# Design review: an antibody Fv against 8-oxo-dGTP diphosphatase

The starting design was an antibody Fv set against helices, strands and loops of 8-oxo-dGTP diphosphatase from Glomerellales.

Target: MEFLTMSKLEVQNRTNAGADKSDHASIDKITVGAAIIRNTDGCNEILLLKRNADEAYYPNVFEIPGGKVDAQDTCIRDAIVREVVEETGLQVSAITAALPPMRYTTRKTTRDAAGTEVVIERQALQLSYIVSIDPEQGMNFIVNKNEHSMGRWVGLESLQGVDMTDEMRRIVLVALRTT

Starting design: VH: EVKLHQSGAELVNPGASVKISCKAPGYRFTIHSMEWVKQRPGHGLEWIGEINPGRGIANYNEKFKDKATFTADTSSNTAYMQLSSLTSDDSAVYYCAKFDFLYWGQGTTVTVSS VL: DIELTQSPSSMYASLGERVTITCKASQDIHFDLNWFQQKPGKSPKTLIYHIDLLLDGVPSRFSGSGSGQDYSLIISSLEFEDMGIYYCLQGSDFPRTFGGGTKLELK

VH Arg28, Ile31, His32 and Ser33 lay along an acidic target patch around Asp163 and Asp166, while CDR-H2 reached target Tyr58, Thr105 and Arg107. VL Phe31, His50, Ile51 and Asp52 surrounded target Arg177. Target Arg170 formed salt bridges with VH Asp100 and VL Asp32, close to the like-charged VL Arg96.

All structures and binding outcomes here were computed, not measured. Numbering runs sequentially along each chain. Each step modified the working design, the best one so far.

## Step 1

For VH Arg28 to Tyr with VL Arg96 to Tyr, predicted affinity fell sharply. VH Arg28 had packed against target Asp163 and formed a salt bridge, which a neutral tyrosine cannot make. The variant had no reliable pose, so its contacts were unknown.

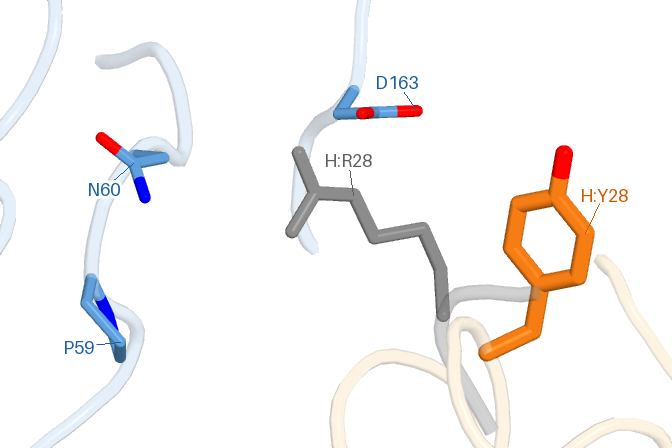
VH Arg28 to Tyr near target Pro59, Asn60 and Asp163, with the old side chain gray, the new one orange and target residues blue. Dashes in these pictures mark polar contacts in a single prediction; the text follows the consensus of the predictions, so the two can differ.

## Step 2

In the modelling, VH Arg28 to Gly with VL Arg96 to Tyr appeared to compromise binding severely. Glycine left no side chain to meet target Asp163, and the pose was again uncertain. The shared VL mutation prevented blaming VH alone.

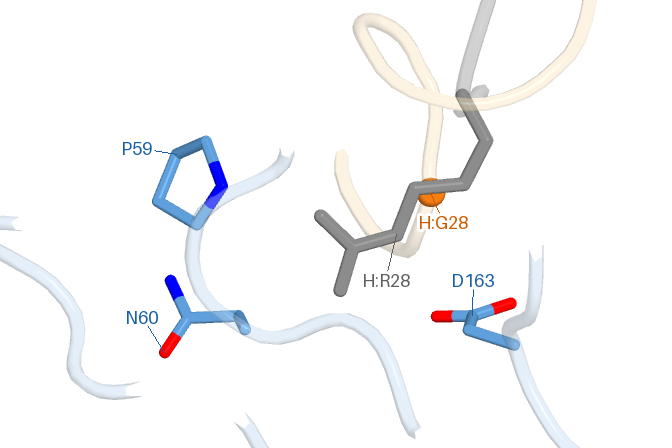
VH Arg28 to Gly near target Pro59, Asn60 and Asp163.

## Step 3

VH Arg55 to Lys with VL Asp56 to Leu was predicted to be detrimental. The lysine kept the charge and the packing against target Tyr58, adding a backbone hydrogen bond to target Arg107. However, the hydrogen bond to target Tyr58 and packing against target Tyr104 vanished, as did the faint contact between VL position 56 and target Gln160.

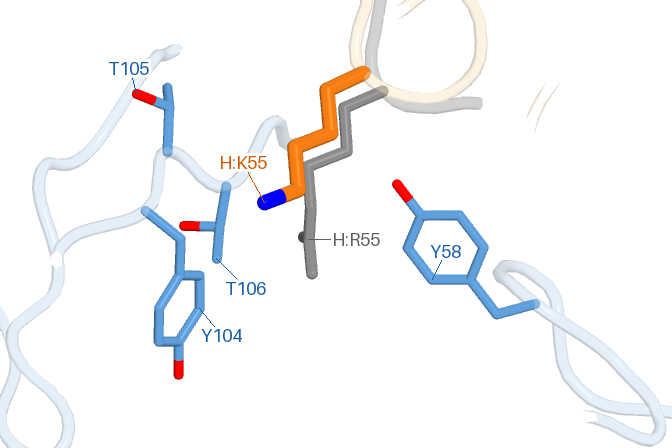
VH Arg55 to Lys near target Tyr58, Tyr104 and Thr105.

## Step 4

After VH Arg28 to Leu and VL Ile51 to Phe, computed binding was far worse than that of the working design. Leucine offered target Asp163 no countercharge, and phenylalanine added bulk beside target Arg177. No dependable pose emerged to distinguish these explanations.

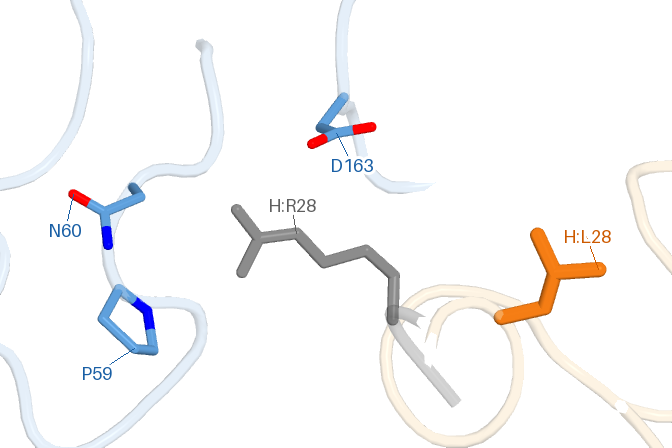
VH Arg28 to Leu near target Pro59, Asn60 and Asp163.

## Step 5

With VH Arg28 to Phe and VL Leu53 to Asp present, the binder's hold was expected to loosen greatly. The Fv could not be placed with confidence. Besides removing the arginine, this step put a charge near target Leu156 and Leu173, plausibly a poor setting for it.

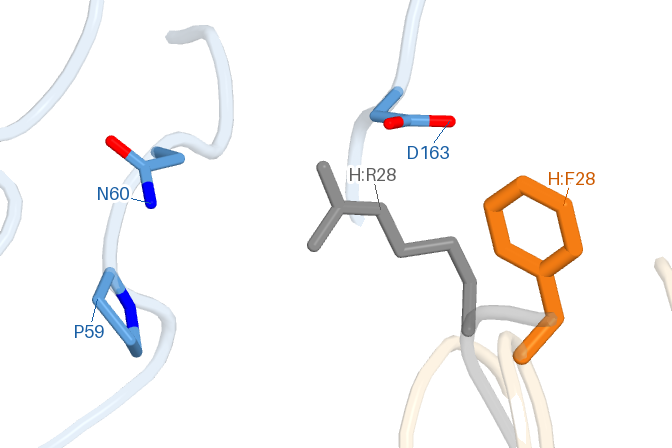
VH Arg28 to Phe, overlaid on the earlier pose, near target Pro59, Asn60 and Asp163.

## Step 6

Next came VL Asp52 to Glu with VL Gly91 to Ser, which hurt predicted binding badly. The glutamate kept the salt bridge to target Arg177 and packed against it, while VL Ile51 lost its packing there. The serine, like the glycine, only grazed target Arg170. These modest shifts did not explain so large a loss.

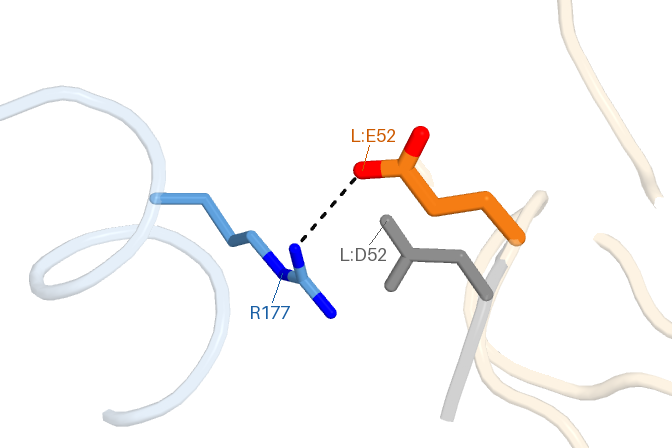
VL Asp52 to Glu beside target Arg177.

## Step 7

For VH Arg28 to His with VL Gly91 to Phe, predicted affinity dropped steeply. No trustworthy pose was found. Histidine is shorter than arginine and mostly neutral, so it probably paired poorly with target Asp163. Every replacement of VH Arg28 had fared badly, implicating its salt bridge, although none was tested alone.

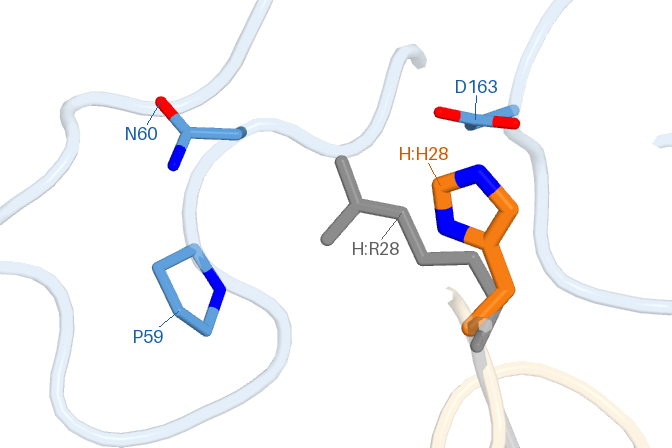
VH Arg28 to His near target Pro59, Asn60 and Asp163.

## Step 8

As modelled, VH Asn52 to Leu, VL Tyr49 to Leu and VL Asp52 to Asn appeared to weaken binding greatly. They removed the amide that hydrogen-bonded to target Tyr58 and the charge paired with target Arg177. Either loss could have mattered, but the new pose was too uncertain to interpret.

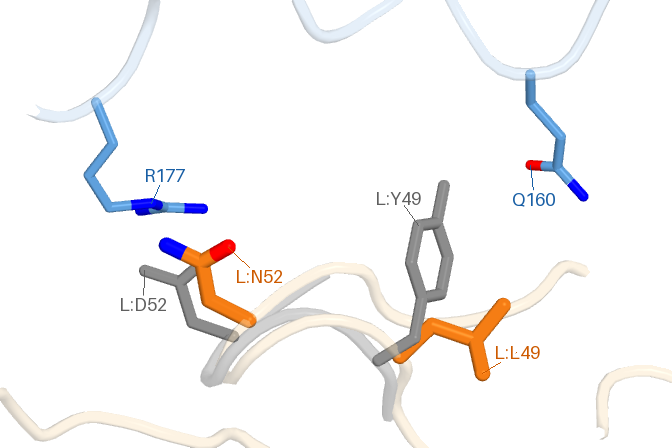
VL Asp52 to Asn and Tyr49 to Leu, overlaid on the earlier pose, near target Gln160 and Arg177.

## Step 9

VL Tyr49 to Asp with VL Leu53 to Tyr was predicted to be highly detrimental. The original tyrosine had only brushed target Gln160, and the leucine target Leu156, Leu173 and Arg177. Such light contacts did not account for the result, and the variant lacked a reliable pose. The starting design remained the working design.

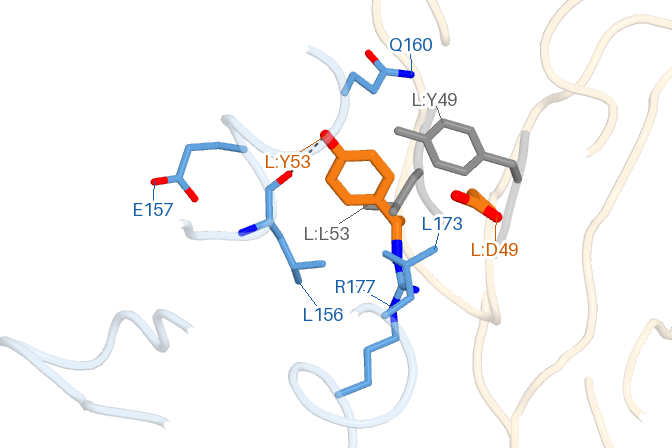
VL Leu53 to Tyr and Tyr49 to Asp near target Leu156, Gln160, Leu173 and Arg177.

## Step 10

After VH Thr30 to Leu, Arg55 to Ile and Ile57 to Val, computed binding was better, and all three were carried forward. VH Ile55 gave up the hydrogen bond to target Tyr58 but packed against target Tyr57 and Tyr58, suggesting that these rings suit a hydrophobic partner. VH Val57 still rested on target Thr105 and Arg107, and VH Leu30 stayed peripheral. No mutation's contribution was isolated.

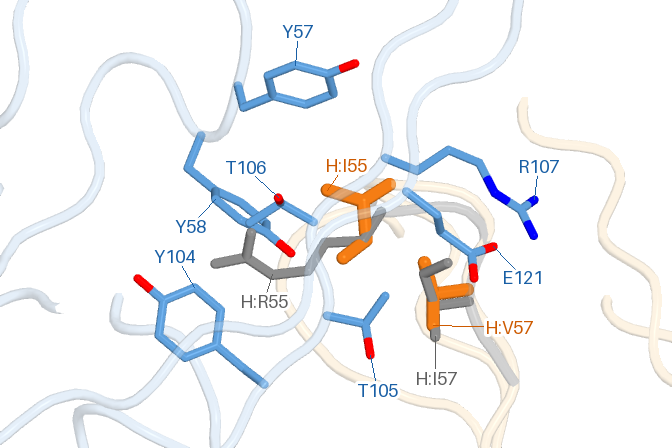
VH Arg55 to Ile and Ile57 to Val near target Tyr57, Tyr58, Thr105 and Arg107.

## Step 11

With VH Ser33 to Lys and VL Ser92 to Phe in place, the hold was expected to tighten, and both joined the working design. The lysine kept the backbone hydrogen bond to target Asp166 and added a salt bridge to target Glu167. The phenylalanine packed against target Pro100, where serine had made no lasting contact. Charge pairing, added nonpolar contact or both could explain the gain.

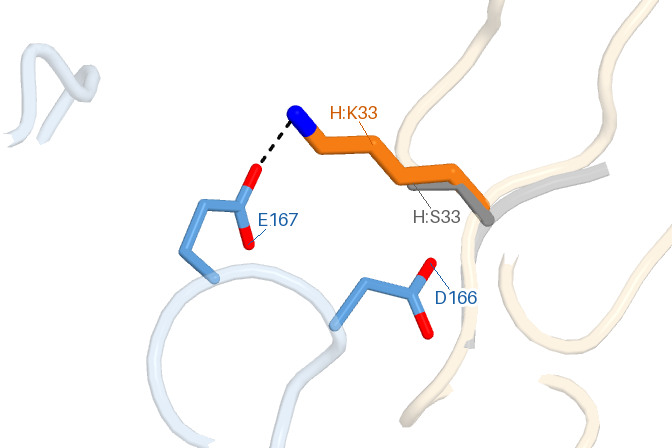
VH Ser33 to Lys beside target Asp166 and Glu167.

## Step 12

The next pair, VL His30 to Tyr and VL Arg96 to Tyr, left predicted binding about the same and was not kept. Either ring at VL position 30 packed against target Pro100. VL Tyr96 replaced a like-charge approach to target Arg170 with a hydrogen bond, but VL His50 lost packing against target Arg177, possibly offsetting that benefit.

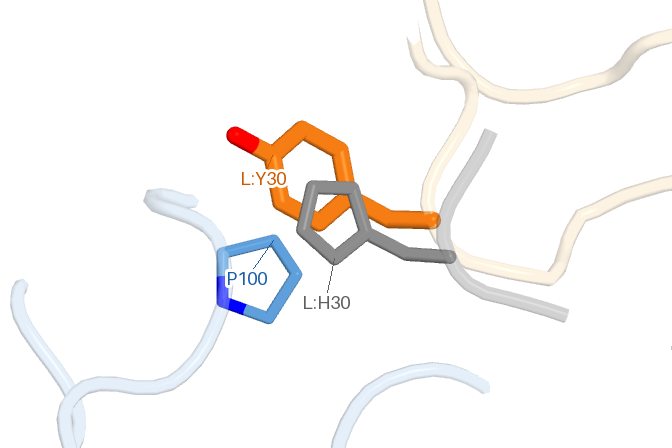
VL His30 to Tyr beside target Pro100.

## Step 13

For VH Asn52 to Leu with VL Arg96 to Tyr, predicted affinity declined. The tyrosine again hydrogen-bonded to target Arg170, whereas the leucine lost the hydrogen bond to target Tyr58. Since VL Tyr96 had been tolerated in step 12, losing the asparagine was the likelier cause.

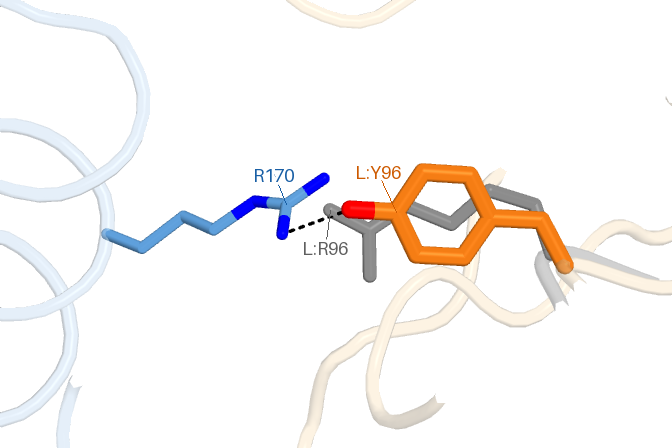
VL Arg96 to Tyr beside target Arg170.

## Step 14

In the predictions, VH Ile31 to Arg with VL Ile51 to Ser appeared to compromise binding. The arginine retained packing against target Val61 and Asp163, adding a salt bridge to the latter and a hydrogen bond to the target Pro59 backbone. However, VL positions 50 and 51 both stopped packing against target Arg177, which may have outweighed those additions.

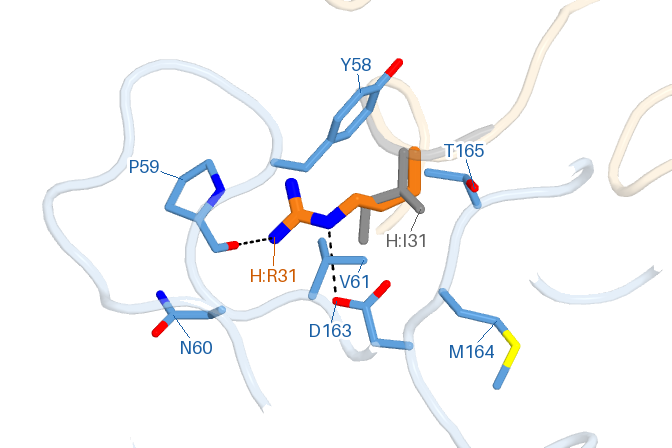
VH Ile31 to Arg near target Pro59, Val61 and Asp163.

## Step 15

VH Ile55 to Phe with VL Ile51 to Ala was predicted to be roughly neutral and was not adopted. The phenylalanine stayed against target Tyr57, trading contacts with target Thr105 and Arg107 for Tyr58 and Thr106. The alanine no longer reached target Arg177. Both changes may have been tolerated, or their effects may have cancelled.

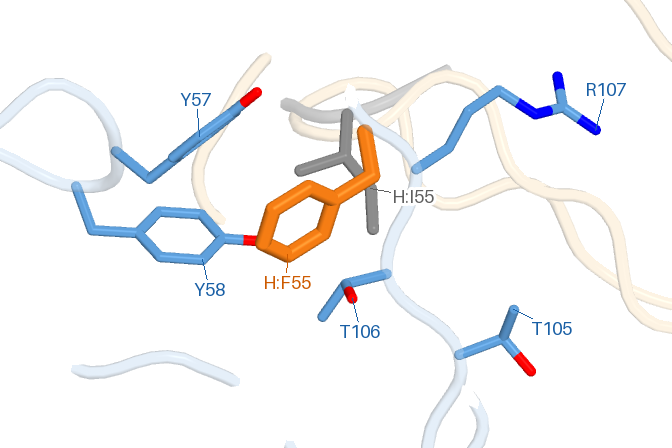
VH Ile55 to Phe near target Tyr57, Tyr58 and Thr106.

## Step 16

After VH Leu102 to Gln and VL Asp32 to Ser, computed binding surpassed that of the working design, and both were kept. VL Ser32 gave up a salt bridge to target Arg170, and neither residue at VH position 102 made steady target contact. Elsewhere, VL Phe31, Tyr49 and Leu53 gained packing against target Val174, Arg169 and Leu173 respectively, while VL His50 lost some. A resettling of VL may have helped, since direct contacts did not explain the gain.

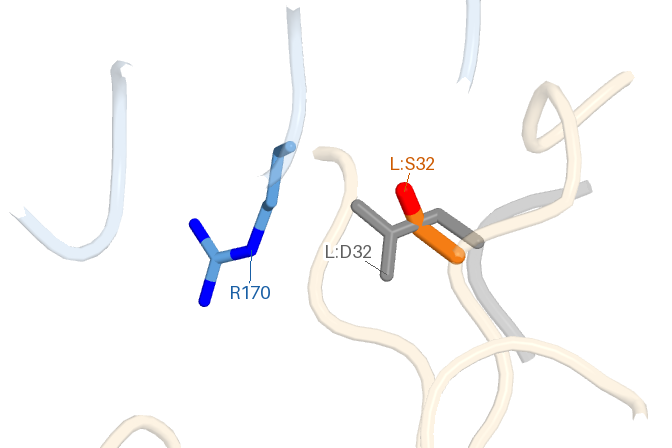
VL Asp32 to Ser beside target Arg170.

## Step 17

With VH Gly56 to Arg, VL Tyr49 to Met and VL Gly91 to Tyr present, the hold was expected to loosen. The methionine lost the ring's packing against target Arg169 and Leu173. VL position 91 exchanged a backbone hydrogen bond to target Arg170 for packing, and VH Arg56 merely skimmed target Arg107. Either VL loss could have contributed.

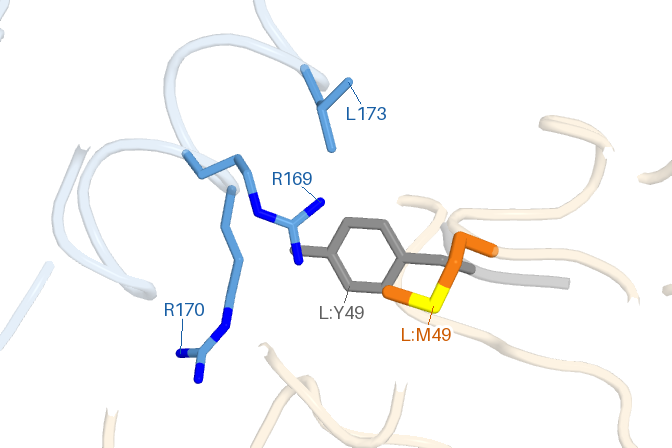
VL Tyr49 to Met near target Arg169, Arg170 and Leu173.

## The final design and what the target favors

The best design came from step 16 and was predicted to bind far better than the start, with a confidently modelled interface. It carried VH Leu30, Lys33, Ile55, Val57 and Gln102, plus VL Ser32 and Phe92.

Final design: VH: EVKLHQSGAELVNPGASVKISCKAPGYRFLIHKMEWVKQRPGHGLEWIGEINPGIGVANYNEKFKDKATFTADTSSNTAYMQLSSLTSDDSAVYYCAKFDFQYWGQGTTVTVSS VL: DIELTQSPSSMYASLGERVTITCKASQDIHFSLNWFQQKPGKSPKTLIYHIDLLLDGVPSRFSGSGSGQDYSLIISSLEFEDMGIYYCLQGFDFPRTFGGGTKLELK

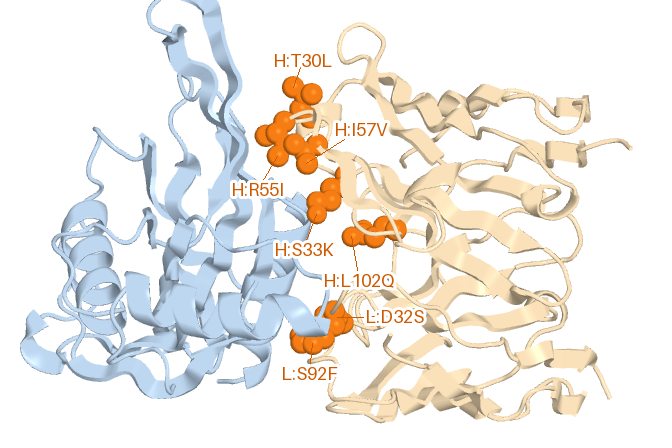
The final complex, with the target pale blue, the binder pale orange and side chains that differ from the start as orange spheres.

In VH, the predictions favored positive charges facing the acidic patch: arginine at position 28 for target Asp163 and lysine at 33 for target Glu167. Near target Tyr57, Tyr58 and Thr105, they favored a hydrogen-bonding asparagine at VH 52 and hydrophobic side chains at VH 55 and 57.

In VL, they favored aspartate at 52 with surrounding packing for target Arg177, tyrosine at 49 and leucine at 53 against target Leu173, and phenylalanine at 92 against target Pro100. Target Arg170 was served by VH Asp100 and the backbone of VL Gly91, without needing an acid at VL 32.

Because mutations always came in combination, these preferences remain inferences. The predictions argued against replacing VH Arg28 or Asn52, or VL Tyr49, Asp52 or Gly91, and against assuming that an extra salt bridge would make up for lost packing.